The target is a TraR/DksA family transcriptional regulator from Streptomycetaceae.

Target sequence: MSQQRAAGRRTAALASETARERLTLHQAEVRSRIAAMEREYRTVVEANALVAVDDEHDPEGSSTAFERAHLAALLERGRQDLEQLNEAMRRVEDGSYGRCEACRAPIPAERLEIRPAATHCVACAGAAPGP

Starting minibinder: NADRVLRALIRLFEFAYHEFRRFRLDDADFGRGDGAARRRRFREHVRFMRWLLRLIRRFRRRRR

None of these binders has been made or assayed, so all structures and binding effects are computed.

The first mutant carries A8I and E19L, both in binder helix 1. A8 rests on target E40 and T43, while E19 touches target L74 and forms a salt bridge with R77. The change is predicted to hurt binding badly, and no reliable bound structure emerges. Isoleucine may crowd a small site and leucine cannot pair with arginine, so either could be responsible. The starting design stays.

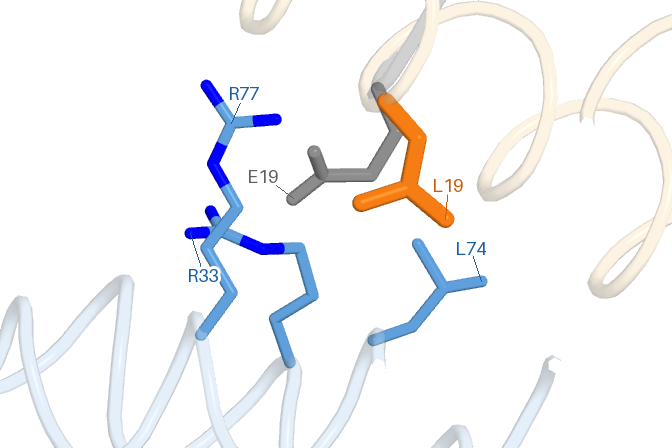
E19L overlaid on the earlier pose near target R33, L74 and R77, with the old side chain gray, the new one orange and target residues blue. In every panel, a dashed line is a polar contact in that particular model; the discussion ignores those that don't recur across predictions.

The next mutant combines F15Y, E19D and V46F. In helix 1, F15 lies against target R33, A36 and M37, and E19 pairs with target R77; V46, in helix 2, has no stable contact. After these edits, predicted affinity is lower, and they are dropped. Y15 and D19 keep the old partners, and binder F23 even reaches target R77, so the contacts do not explain the loss.

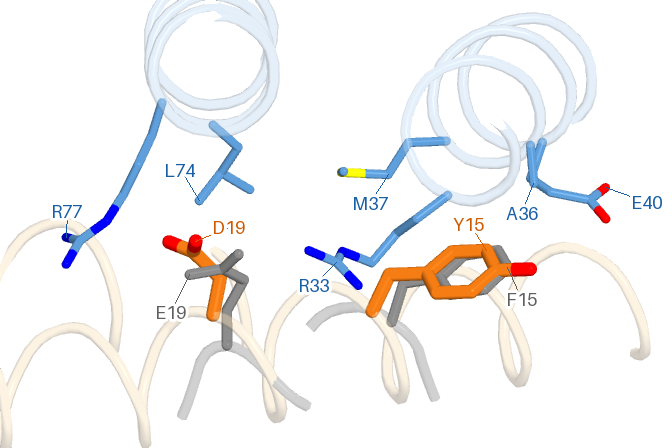
F15Y and E19D beside target R33, A36, M37, L74 and R77.

L9E and F48W alter one residue in each helix. L9 sits on target V44, and F48 on target E67 and H70. The likely effect is that binding gets much weaker, with no dependable placement of the binder. A charge against valine, or an oversized ring at position 48, could account for this. Neither edit is kept.

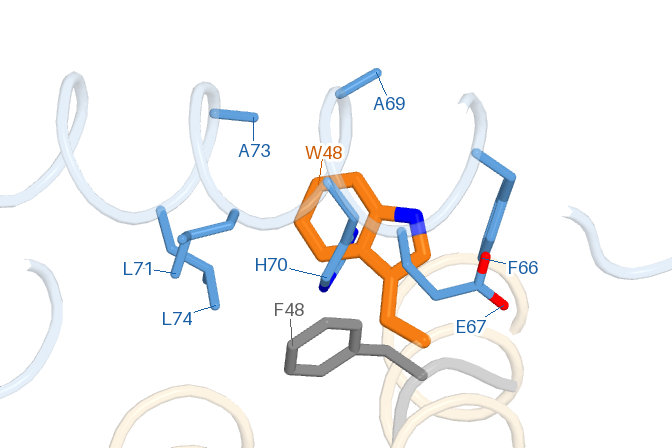
F48W overlaid on the earlier pose near target E67, H70 and L74.

E19D now comes with E44Q and H45F in helix 2. E19 pairs with target R77, E44 leans on target F66, and H45 hydrogen-bonds to target H70 while touching L74. If these edits are introduced, binding is expected to weaken, so they are left out. D19 retains the salt bridge and binder F30 gains target A125, but Q44 only grazes target H70 and F45 has no lasting partner. Losing the histidine's hydrogen bond is one plausible cause.

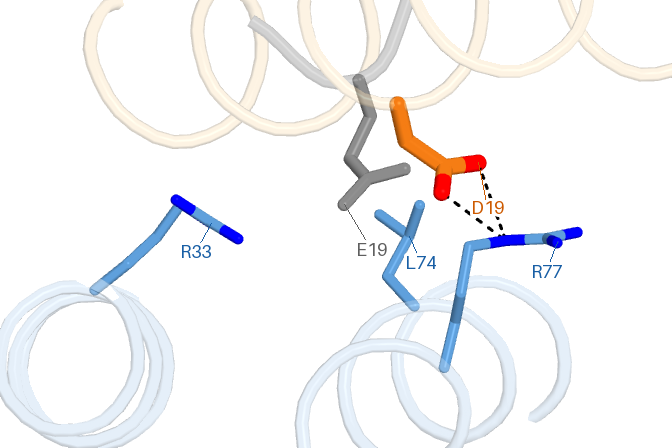
E19D beside target R33, L74 and R77.

Another mutant has L12Y, R47T and R54H. L12, in helix 1, nestles among target M37, E40, Y41 and V44; in helix 2, R47 touches target F66 and R54 has no regular partner. Swapped into the best design so far, the edits severely impair modelled binding and are discarded. The binder's position becomes uncertain, perhaps because tyrosine is too large for the leucine's site.

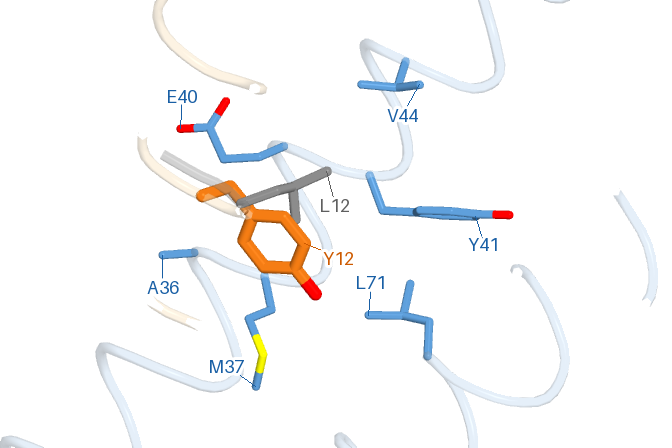
L12Y overlaid on the earlier pose among target M37, E40, Y41 and V44.

R4H, F15W and R22Y all fall in helix 1. R4 touches target T43, F15 covers target R33, A36 and M37, and R22 bridges to target D81 while lying against the like-charged R77. The change hurts predicted binding greatly, leaves no clear binding mode and is dropped. Tyrosine would relieve the repulsion but sacrifice the salt bridge, and tryptophan may be too bulky.

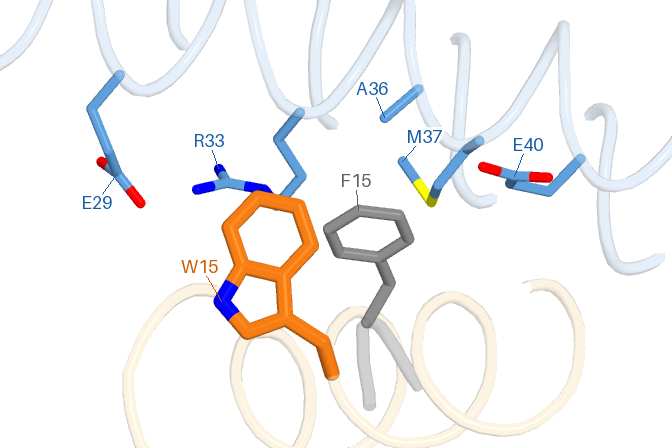
F15W overlaid on the earlier pose near target R33, A36 and M37.

A8M, R22H and F48H follow. A8 contacts target E40 and T43, R22 target R77 and D81, and F48 target E67 and H70. After these edits, computed affinity is far lower and the complex is poorly defined, so none is retained. Crowding at position 8, a lost salt bridge and a more polar ring at 48 are all candidates.

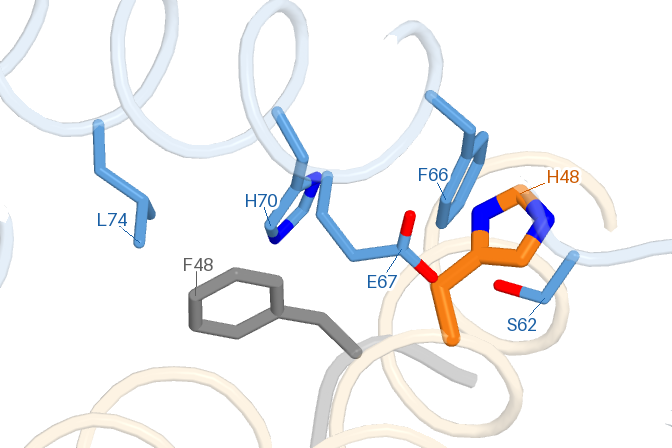
F48H overlaid on the earlier pose near target F66, E67 and H70.

The next edits are R11P, E44D and R54K. R11 forms a salt bridge with target E40, E44 touches target F66, and R54 makes no consistent contact. The expected effect is much weaker binding, without a credible bound structure, and the set is rejected. Proline is the natural suspect, since it removes the charge and tends to break helices, though it is not tried alone.

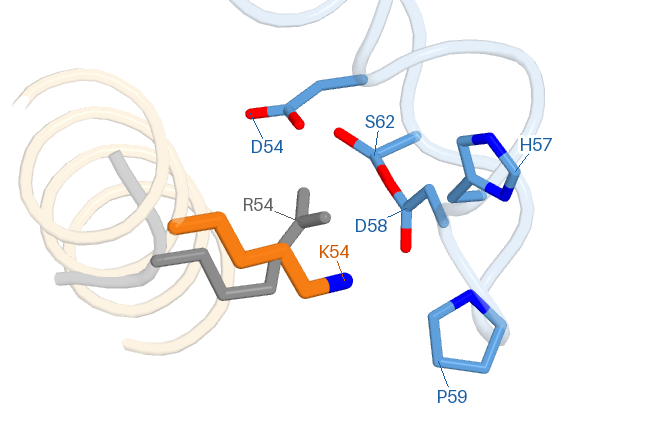
R54K overlaid on the earlier pose near target D54, H57 and D58.

D29F arrives with R50A and F59I. D29, in helix 1, pairs with target R115, while the two helix 2 residues have no stable partners. If these edits are introduced, binding is predicted to weaken sharply, so the starting design stands. The binder cannot be placed with confidence, possibly because phenylalanine gives up the attraction to that arginine.

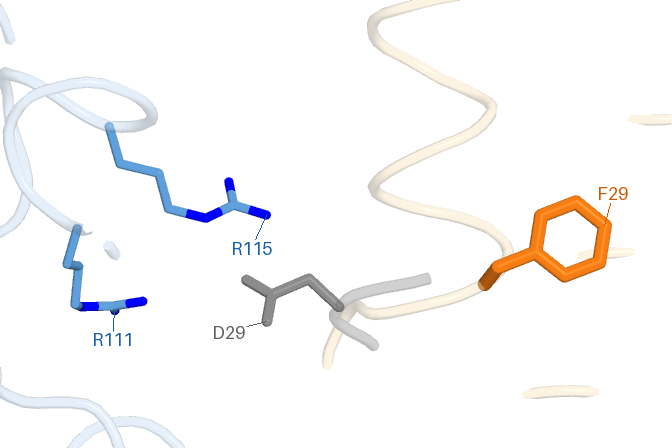
D29F overlaid on the earlier pose near target R111 and R115.

E44Q and W51Y change helix 2, where E44 touches target F66 and W51 target E67. Swapped into the best design so far, they leave predicted binding about the same and are not adopted. Q44 keeps its partner, and Y51 contacts target L50, V53 and E67 and hydrogen-bonds to the backbone of target V51. The binder shifts: its F59 gains target A49, but its V5 and D29 stop packing against target A47 and R115, respectively. These gains and losses may cancel.

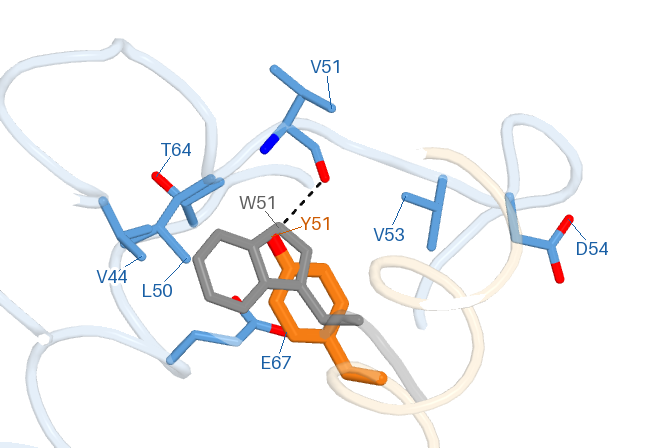
W51Y beside target L50, V51, V53 and E67.

V5A is paired with E19L in helix 1. V5 rests on target A47, and E19 meets target L74 and R77. The change is computed to hurt binding heavily, gives no trustworthy complex and is dropped. Both E19L mutants fare worse than those with E19D, which suggests that the charge matters, although the accompanying edits differ.

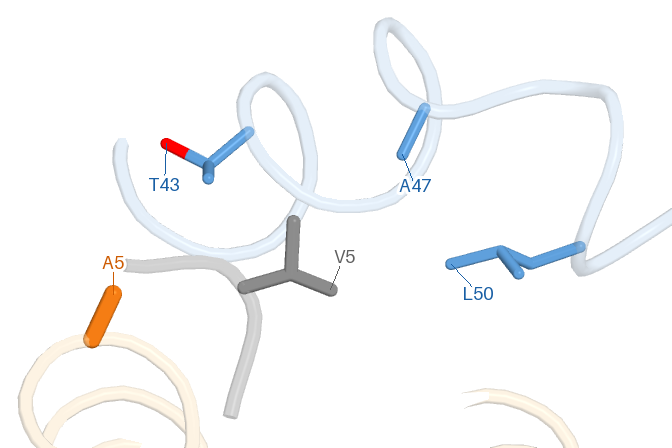
V5A overlaid on the earlier pose near target T43, A47 and L50.

F15L and F59W come next. F15 lies on target R33, A36 and M37, while F59, late in helix 2, has no persistent contact. After these edits, predicted affinity is higher, and this mutant becomes the best design so far. L15 keeps the same partners and W59 gains no steady one, so the contacts leave the gain unexplained. Leucine may fit this patch better than a ring, but the two edits cannot be separated.

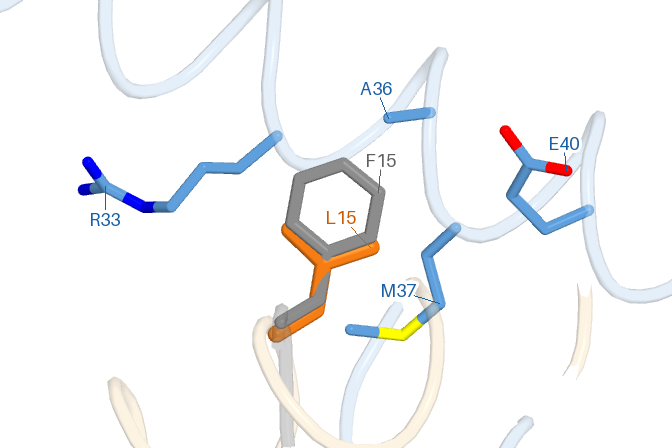
F15L beside target R33, A36, M37 and E40.

On that background, L25F and F30E alter helix 1. L25 just brushes target R115, and F30 skims target A125 and G130. The likely effect is that binding gets neither stronger nor weaker, and the edits are not carried forward. F25 remains marginal and E30 finds no firm partner, suggesting that these positions contribute little. Elsewhere, binder L55 reaches target V53 and binder R58 pairs with target E56, without evident benefit.

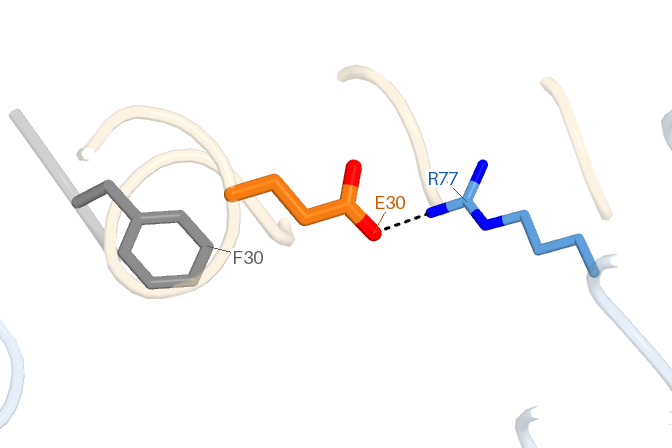
F30E near target R77, with the old binder overlaid on the new pose.

L9Y, R22D and R47Y span both helices. L9 touches target V44, R22 pairs with target D81 beside R77, and R47 lies on target F66 and now bridges to E67. If these edits are introduced, binding is expected to weaken drastically, so they are set aside. No convincing complex results. Both salt bridges would go, D22 might repel target D81, and tyrosine may not fit at position 9.

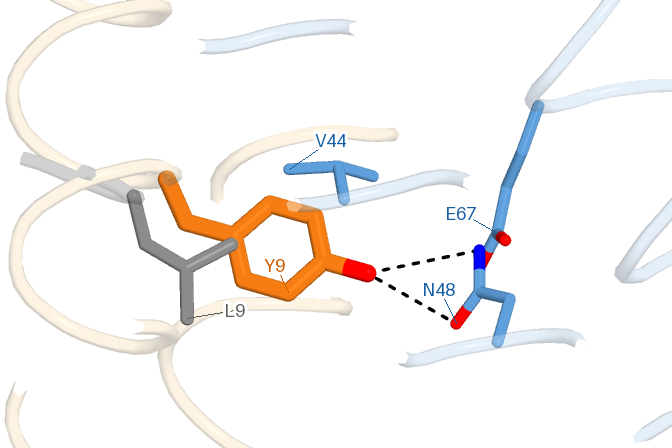
L9Y beside target V44, N48 and E67.

R11L is combined with F48M. R11 rests on target E40, and F48 here sits among target E67, H70, L71 and L74. Swapped into the best design so far, the edits strongly impair predicted binding, leave the binder's placement unresolved and are discarded. Every replacement of F48 has accompanied a large loss, hinting that the phenyl ring suits this site, though none is a lone edit.

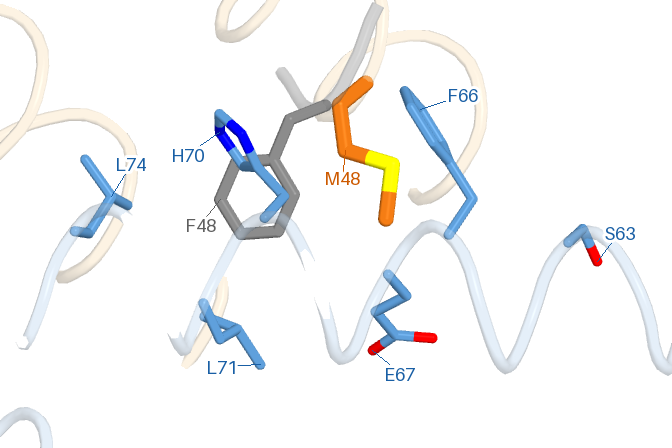
F48M beside target E67, H70, L71 and L74.

Another mutant brings together D29E, R58K and R62Y. D29 pairs with target R115; toward the end of helix 2, R58 only grazes target V51 and R62 has no steady partner. The change is predicted to help binding, and all three edits are kept. E29 forms salt bridges with target R111 and R115, K58 forms one with target D58, and Y62 lies against target V51. Glutamate's longer reach and a better-anchored helix end may both contribute.

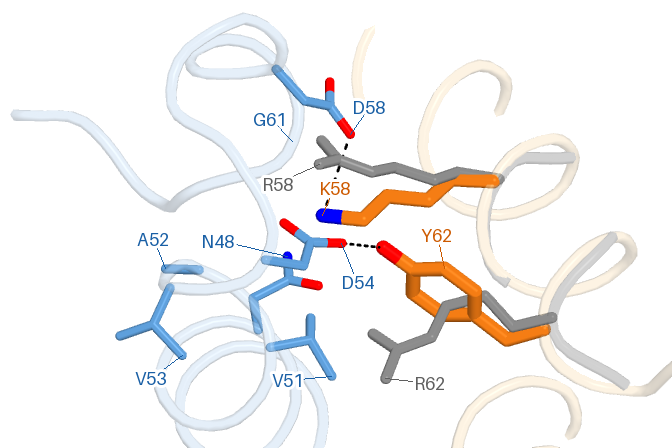
R58K and R62Y beside target N48, V51 and D58.

The best design overall carries F15L, D29E, R58K, F59W and R62Y. It is predicted to bind far better than the start, with a confidently modelled interface.

Final sequence: NADRVLRALIRLFELAYHEFRRFRLDDAEFGRGDGAARRRRFREHVRFMRWLLRLIRKWRRYRR

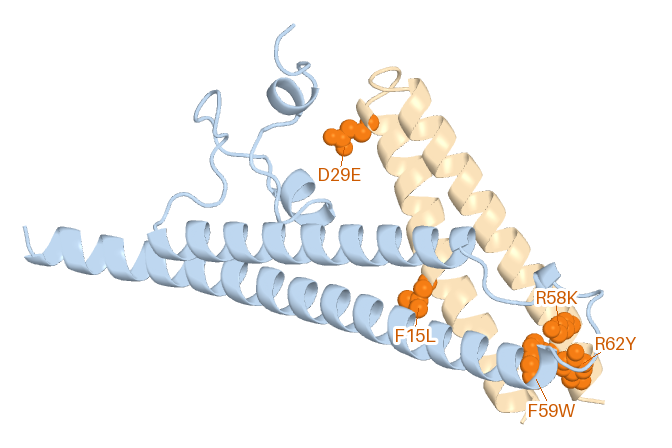
The final complex, with the target pale blue, the binder pale orange and side chains that differ from the start as orange spheres.

Along helix 1, the predictions favor compact nonpolar side chains: binder V5, A8, L9, L12 and L15 line the target helix from R33 to A47, with binder R11 against target E40. Further along they favor complementary charges, with binder E19, D26 and E29 facing target R77, R111 and R115, and binder R22 paired with target D81.

In helix 2, they favor a hydrogen-bonding histidine at 45 and phenylalanine at 48, both against target H70, flanked by binder E44 and R47 on target F66. Position 51 suits an aromatic residue against target E67, with tyrosine apparently tolerated in place of tryptophan. The helix end suits lysine at 58 for target D58 and aromatics at 59 and 62 around target V51. In the final model, binder W59 also hydrogen-bonds to target N48.

The predictions argue against bulkier residues at binder positions 8, 9, 12 and 15, a charge at 9, proline within helix 1, loss of the charges at 11, 19, 22, 29 or 47, and replacement of H45 or F48. Because every mutant combines edits, each of these preferences is an inference.